Tuning a minibinder against an SMI1/KNR4 family protein

The most distinctive residue of this site was a phenylalanine on one of the target's strands, surrounded in the starting complex by aromatic rings from the binder. The target was an SMI1/KNR4 family protein from Polyangia, possibly a single domain of it, and the binder was a 69-residue miniprotein.

Target sequence: MAKNRIYAACEAMDDDFNFFRGGPPGAAAIAALEAELGRPLPPGHRELVAAAGCVAVVANDKVWPAPQAYEIRPRWQMIRGLELFGVAPSGHPLELAGKRAELVELTEDEDLIPLGKVIGVNRWLCADVDGDVQWWEQDEGAFVDGVVEAVEEFLDQLAKDKQKIKKEGVQRS

Starting binder: RPEANRFYFRDPDSAEEYVKYMMYENGDTEGPSEETLAKLEKYAPHFEFENGRSAPDLILSIAERYRAR

Here is the predicted structure of the unmutated complex.
């Protein structure tokens, strides 16, 4: 728990964000998940799942309102959080095993493991068969140094964007 | 309940935000859909506050307040 950098980065987000998390699932639950996937979760992510099961960081609606159905905003203002999938009750939005079919539909790649998803846009953090981690959006993957690096960089930018929202409001022209 | 199946909330405000998050995830616009309510009821036994207090009744009552009818 104390040594998990992803958990620490999520927990360190200020009170303008909500930090939703599960509890440690235990070794048997993690082994069952990895058996279903056919391979181990990548480093960093496995440690997060071991510490918290799954997590989400979501901008507080009072500070950074979710867009209405017909609302048009600059793309960066649509990006309000991050989901990191793992062990969760069946059908929960953070249940990793339940996200595989959706990721296959997006990427046409049956071998990608869904690690997380950006809230507000269709951008996924995933791992390939070699254990390499990438952001996937539209028709492209962009490799990153690892899960910890990707999450820390994303959350740092998200915190900066939230400060712009507080100063300028949403839907800035 | 085994710790493996718990979800933790800091306080009632974060529980309110979780209900909104679930509505957003299901595309609800005017209040929790029957799908969202069913999921919240399914997950409710797993909800706790970080101080160890049980949260299911609060989260379900929040969802009922948002019900469109």
């Amino acid at each position: 728990m104390a040594k998990n950098r992803i958990y620490a980065a999520c927990e360190a987000m200020d009170d303008d964000f909500n930090f939703f998390r599960g509890g440690p699932p235990g070794a048997a639950a993690i082994a069952a998940l990895e058996a279903e996937l056919g391979r181990p979760l990548p480093p960093g992510h496995r440690e997060l799942v071991a510490a918290a099961g799954c997590v989400a960081v979501v901008a507080n609606d009072k500070v950074w309102p979710a867009p209405q159905a017909y609302e048009i905003r600059p793309r960066w203002q649509m990006i309000r959080g991050l989901e990191l999938f793992g062990v969760a009750p069946s059908g929960h939005p953070l249940e990793l095993a339940g996200k595989r079919a959706e990721l296959v539909e997006l990427t046409e790649d049956e071998d990608l493991i869904p690690l997380g998803k950006v809230i507000g846009v269709n951008r996924w953090l995933c791992a390939d068969v070699d254990g390499d981690v990438q952001w996937w959006e539209q028709d492209e993957g962009a490799f990153v140094d690892g899960v910890v690096e990707a999450v820390e960089e994303f959350l740092d930018q998200l915190a900066k964007d939230k400060q712009k929202i507080k100063k300028e409001g949403v839907q800035r022209s | 309940r085994p710790e493996a199946n718990r979800f933790y909330f800091r306080d009632p405000d974060s529980a309110e935000e979780y209900v909104k998050y679930m509505m957003y995830e299901n595309g609800d616009t005017e209040g929790p859909s029957e799908e969202t309510l069913a999921k919240l009821e399914k997950y409710a036994p797993h909800f706790e506050f970080e101080n160890g207090r049980s949260a299911p009744d609060l989260i379900l009552s929040i969802a009922e307040r948002y019900r469109a009818r």

All structures and binding outcomes here were predicted by computer, not measured. Each trial mutated the best binder so far, called the parent, so mutated positions always belong to the binder.

Trial 1 was Y24→R, at a tyrosine in the binder's first helix that rested against target A66. The mutation was predicted to improve binding and was kept. The arginine held on to A66 and added a salt bridge to target D61, which probably outweighed the cost of sitting near the positive charge of target R80.

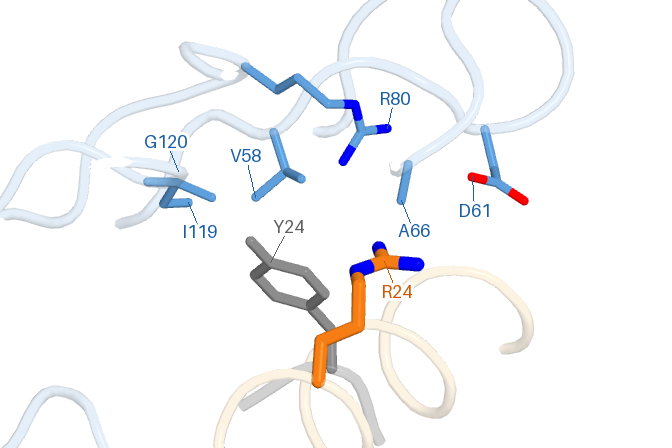
Y24→R near target D61, A66 and R80, with the old side chain in gray, the new one in orange and target residues in blue. Each close-up shows one of several predicted models, with close polar atoms joined by dashes; a bond that most other predictions lack is treated as absent in the text.

Trial 2, F7→E, changed a ring on the binder's first strand that touched target R21, G22, C54 and H92. The computed verdict was an impaired binder. The glutamate found no steady partner, the binder shifted, and its backbone hydrogen bonds to target R21 and G23 disappeared. A charged group was probably too costly to bury there.

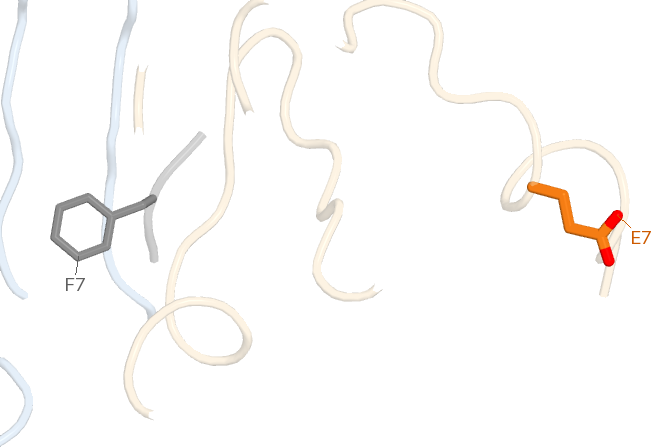
F7→E, with the old binder overlaid on the new pose and no target residue close enough to draw.

Trial 3 made T29→E in a loop position with no lasting contact with the target. The variant was expected to keep the parent's affinity, and was not adopted. The glutamate only grazed target A69, apparently too peripheral to matter.

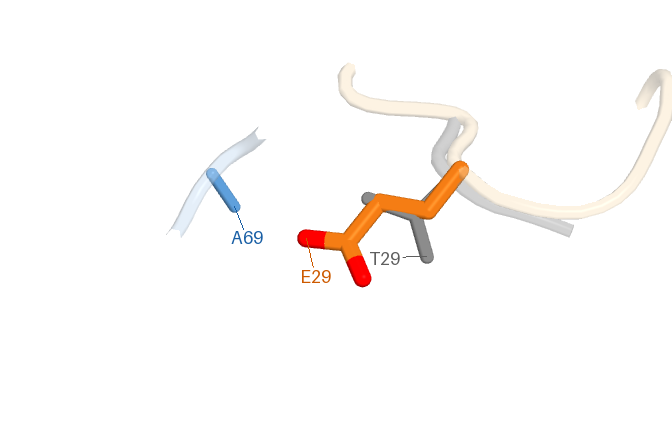
T29→E beside target A69.

Trial 4 combined E3→F, K20→F, K39→H and Y43→H. Binder E3 and K39 had brushed target P24 and G91, respectively, while K20 formed a salt bridge with target D61. Y43, in the second helix, lay against target P89 and H92 and hydrogen-bonded to that loop's backbone. The model suggested that the set severely hindered recognition. The binder docked differently, with F20 against target Y70 and I72, H39 against I72, and F3 and H43 without steady contacts. Losing the K20 and Y43 anchors was a plausible cause, though neither was isolated.

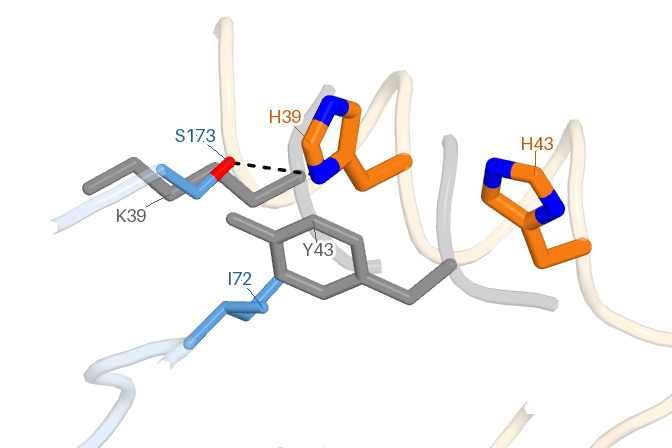
Y43→H and K39→H with target I72 and S173, the old binder overlaid on the new pose.

Trial 5 combined F7→I, E17→Y, E25→F and K39→E. Binder F7 still occupied its site by target H92, E17 touched target N18, N60 and D61, E25 lay on target P93 near the acidic E83, and K39 skimmed target G91. Against the parent, predicted binding came out better, and all four were carried forward. I7 now met target P89 and H92, Y17 covered target N18, F20 and V58, F25 stayed on P93, and E39 had no steady partner. Binder R10 gained hydrogen bonds to the backbone of target E11, M13 and D14, although R24 lost its salt bridge. More nonpolar packing and less repulsion from E83 may both have helped, but no single mutation could claim the gain.

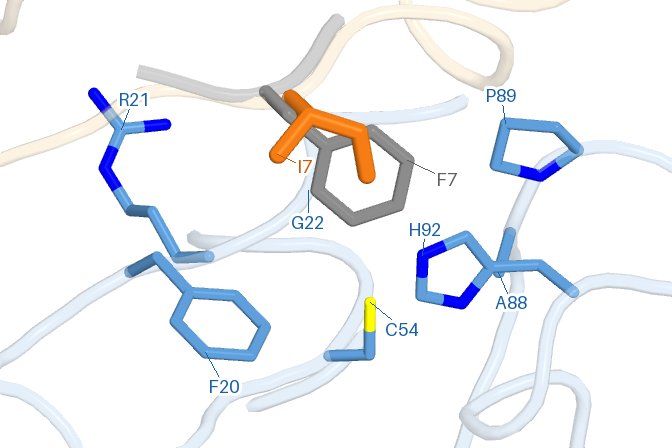
F7→I among target F20, R21, G22, C54, P89 and H92.

Trial 6, Y17→Q, replaced the first-helix tyrosine lying across target N18, F20 and V58. This binder was predicted to underperform the parent by a wide margin. The glutamine retained only N18, and binder R10 lost hydrogen bonds to the backbone of target M13, D14 and F17. In this background, the ring seemed both to cover a hydrophobic patch and to support the neighboring contacts.

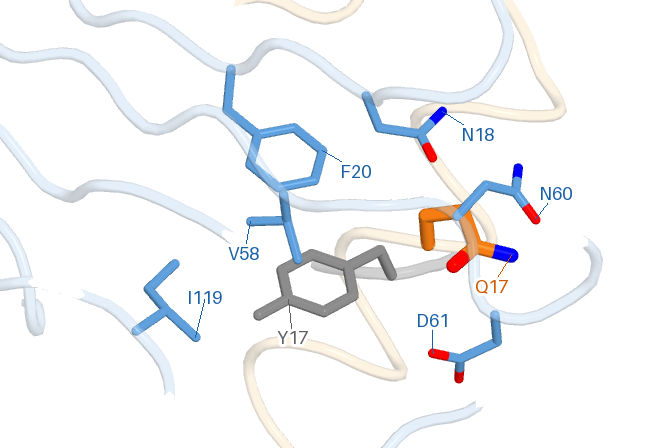
Y17→Q with target N18, F20 and V58.

Trial 7 made Y8→W, R10→V, D13→Y and F25→V. Binder Y8 and R10 had paired backbone to backbone with target R21 and F19, D13 formed a salt bridge with target K62, and F25 rested on target P93. Together the mutations were predicted to weaken binding greatly. The binder could not be placed reliably, so there were no new contacts to interpret. One suspect was R10→V, since valine cannot donate arginine's side-chain hydrogen bonds.

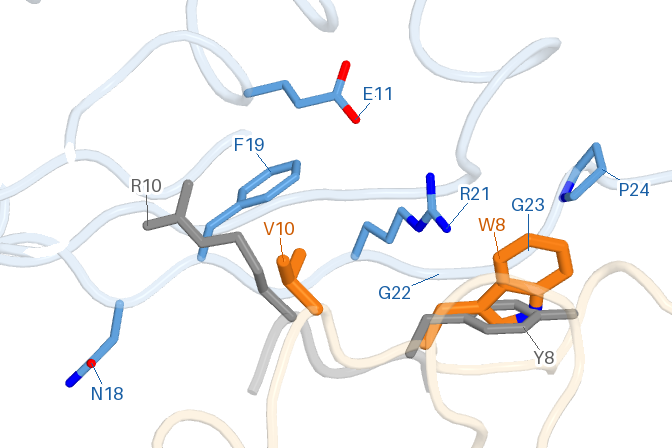
Y8→W and R10→V with target E11, F19, R21 and G23.

Trial 8 was F9→L, at the strand residue that leaned on target F20. The modelled verdict was a badly impaired binder. Leucine still reached F20, but binder Y17 and Y21 picked up new contacts, and R10 lost its bonds to target M13, D14 and F17. The larger, flat ring probably set the fit around F20 in a way leucine could not.

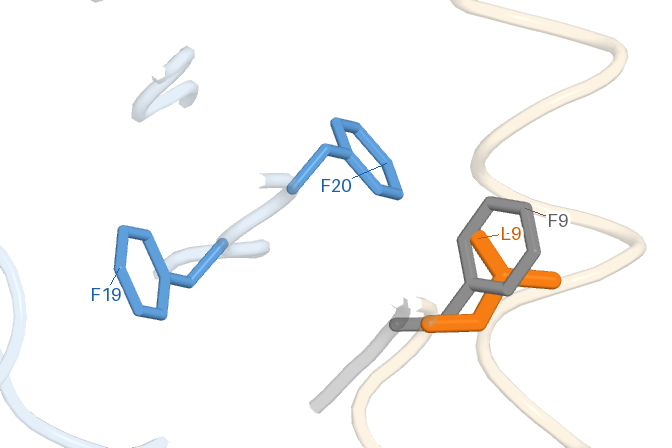
F9→L next to target F19 and F20.

Trial 9 altered the N-terminal loop with R1→Q, P2→D and N5→D. The first two positions had no steady contact, and N5 only grazed target P89. The variant was expected to gain affinity, and it became the parent. Q1 lightly touched target P25 and G26, D2 stayed free, and D5 still grazed P89. These contacts did not explain the gain, though the lower net charge may have contributed.

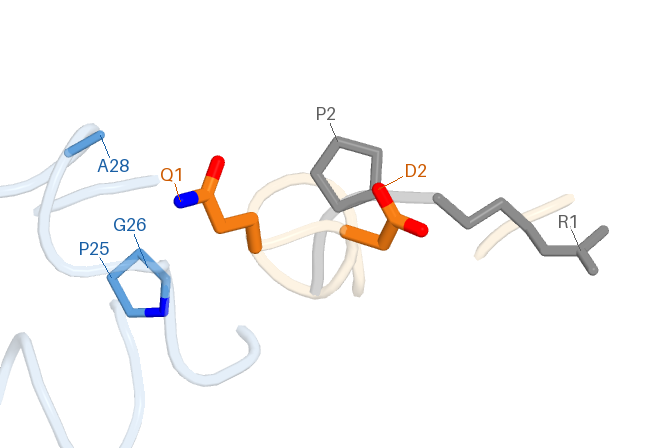
R1→Q and P2→D near target P25, G26 and A28, the old binder overlaid on the new pose.

Trial 10, A4→G, removed a methyl group that sat on target P25. The model suggested essentially no effect on recognition, so the parent stayed. Glycine made glancing contacts with the target loops around P25 and P89, which implied that the methyl had contributed little.

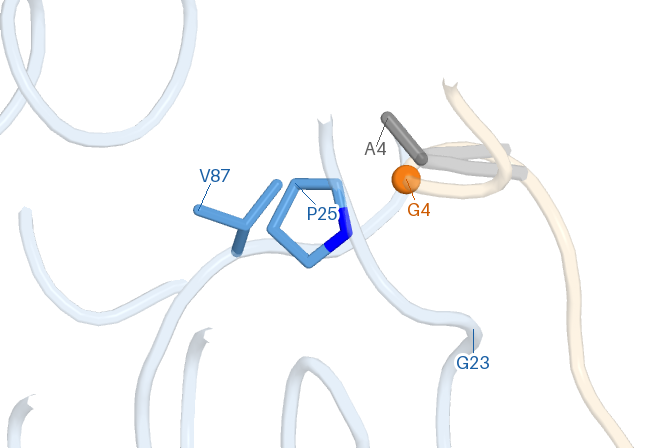
A4→G with target G23, P25 and V87.

Trial 11 combined E3→S, D5→E, Y18→A and F25→Y. Binder E3 had lain along target G23 and P24, D5 by target P89, and F25 on target P93. Y18, in the first helix, spanned target F20 and H92 and hydrogen-bonded to the histidine. Compared with the parent, computed binding was far worse. S3 bonded to the P24 backbone, and E5 and Y25 roughly preserved the old contacts, but A18 kept only F20. The broken link to H92 was the likeliest cause, although Y18→A was not tried alone.

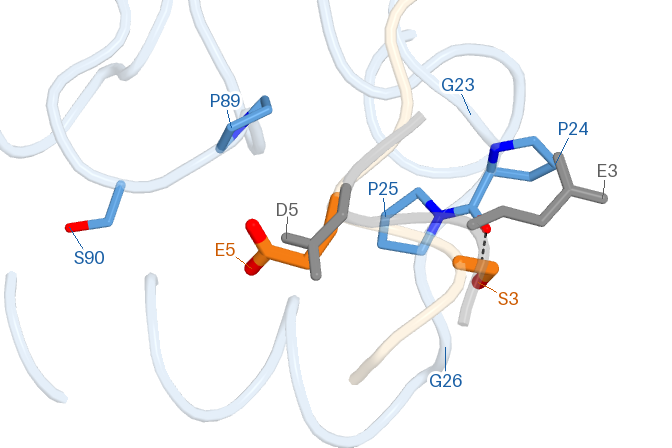
E3→S and D5→E with target G23, P24, P89 and S90.

Trial 12 was E50→I, at a loop glutamate that formed a salt bridge with target R21. This binder was predicted to underperform the parent. Isoleucine settled against target F19 instead, and that nonpolar contact apparently did not repay the lost charge pair.

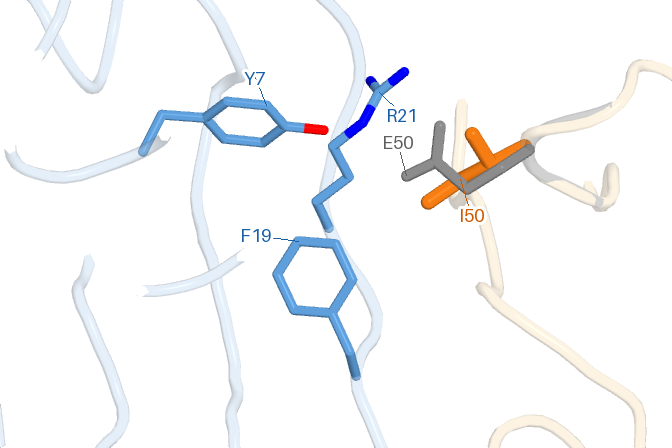
E50→I with target Y7, F19 and R21.

Trial 13, K20→Y, replaced the first-helix lysine paired with target D61. The mutation was predicted to weaken binding. Tyrosine made no lasting contact, so the binder seemed to have given up a salt bridge for nothing in return.

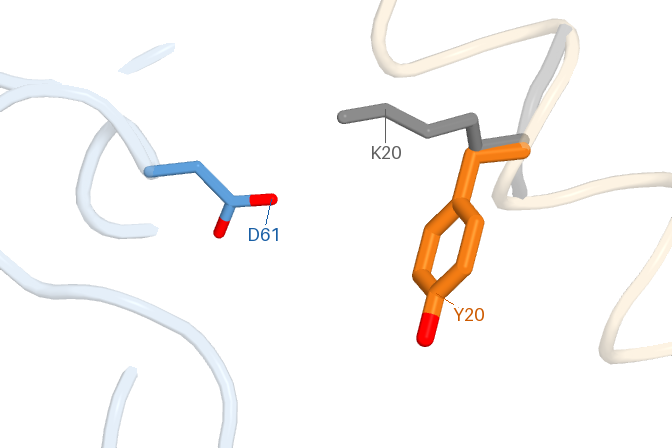
K20→Y near target D61.

Trial 14 made E3→A, I7→L, F25→D and S54→E. Binder E3 had touched target G23 and P24, I7 target P89 and H92, and F25 target P93, while S54 had no steady partner. The predicted verdict was an impaired binder. A3 added a backbone hydrogen bond to P24 and E54 stayed free, but L7 lost H92 and D25 put a charge against P93. Either of those last two changes could have been responsible.

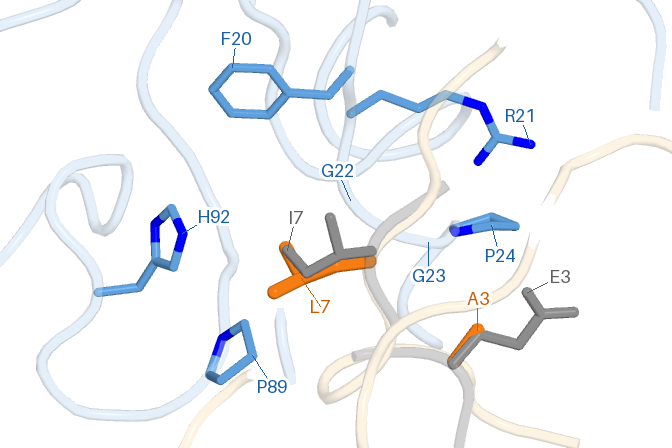
I7→L and E3→A with target G23, P24, P89 and H92.

Trial 15 combined R6→V, Y17→Q and G31→R. Binder R6 had a backbone hydrogen bond with target G23, Y17 covered target N18, F20 and V58, and G31 made no steady contact. The variant was expected to hold about the parent's affinity, and was not adopted. V6 preserved the backbone bond and R31 stayed free. Unlike in trial 6, Q17 kept V58 and hydrogen-bonded to N18 and the backbone of target A59, and binder R10 kept its bonds. That may explain why glutamine was tolerated here, but whether the companion mutations or the newer parent allowed it was unclear.

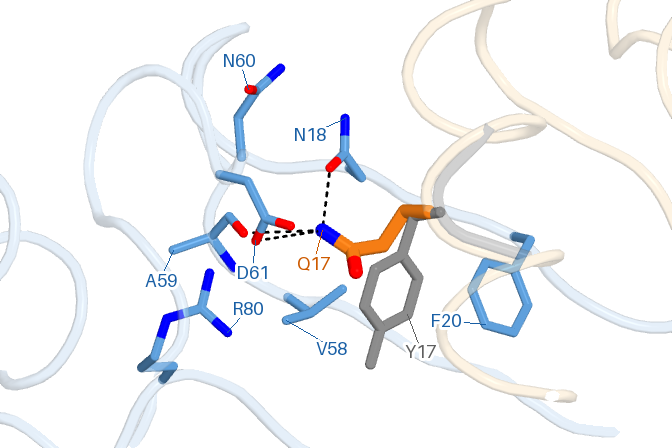
Y17→Q with target N18, F20, V58 and A59.

Trial 16 made I7→L, F9→W, K20→D and F25→Y. The original residues had met target P89 and H92, F20, D61, and P93, respectively. The model suggested sharply poorer recognition and offered no trustworthy bound arrangement. Tryptophan may have crowded F20, and aspartate may have repelled D61, but both ideas rested on chemistry alone.

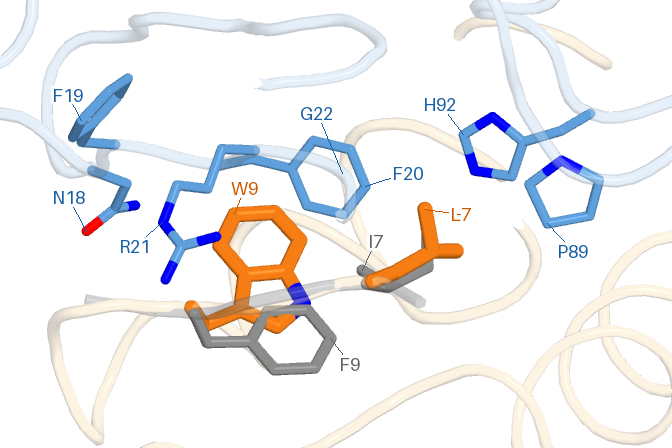
I7→L and F9→W with target F20, R21, P89 and H92.

Trial 17 was Y8→D, at the strand tyrosine that paired with the backbone of target R21 and lay over R21 and G23. Relative to the parent, predicted binding was far worse. No reliable complex emerged, even with an arginine nearby to attract the new acid. Aspartate is a poor strand former and lacks the ring's surface, so it may have undermined both pairing and packing.

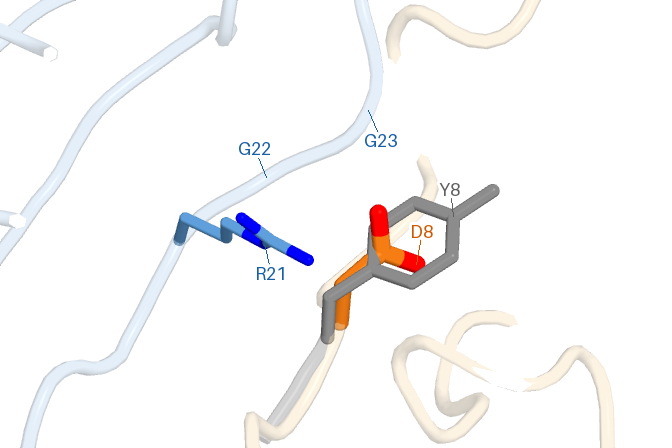
Y8→D with target R21, G22 and G23.

Trial 18, A4→L, enlarged the loop residue resting on target P25. This binder was predicted to fall short of the parent. Leucine still touched P25 and found no new partner. The contacts gave no clear reason, but since glycine was tolerated, the position probably had little room for bulk.

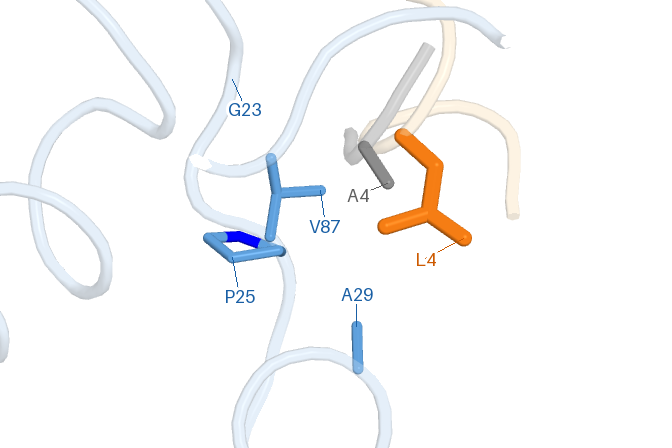
A4→L with target G23, P25, A29 and V87.

The best design overall came from trial 9 and carried R1→Q, P2→D, N5→D, F7→I, E17→Y, Y24→R, E25→F and K39→E. Its predicted binding was far better than that of the starting binder, and its interface was modelled with confidence.

Final binder: QDEADRIYFRDPDSAEYYVKYMMRFNGDTEGPSEETLAELEKYAPHFEFENGRSAPDLILSIAERYRAR

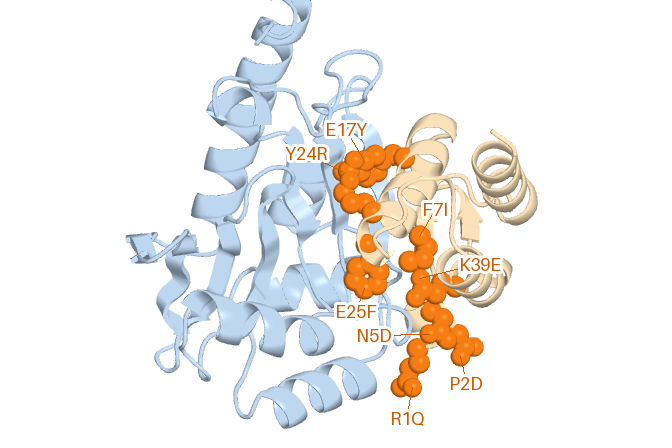
The whole final complex, with the target in pale blue, the binder in pale orange and the side chains that differ from the start as orange spheres.

For this target, the predictions favored a binder that paired its backbone with target F19, R21 and G23 and surrounded target F20 with aromatic rings. On the binder, Y8 and F9 had the clearest support from single mutations. Y18 and Y21 completed the cluster along with Y17, where glutamine passed in only one background. Binder I7, F25 and Y43 supplied hydrophobic surface for the target loop bearing P89, H92 and P93. Around that core, the favored design used R10 to donate hydrogen bonds to the target backbone, a positive residue at 20 for target D61, and a negative one at 50 for target R21.

The predictions argued against acids at binder positions 7 and 8, leucine at 9, bulk at 4, and trading either of those salt bridges for an uncharged side chain. Replacing R10, Y18 or Y43 also looked risky, though that evidence came only from combined mutations.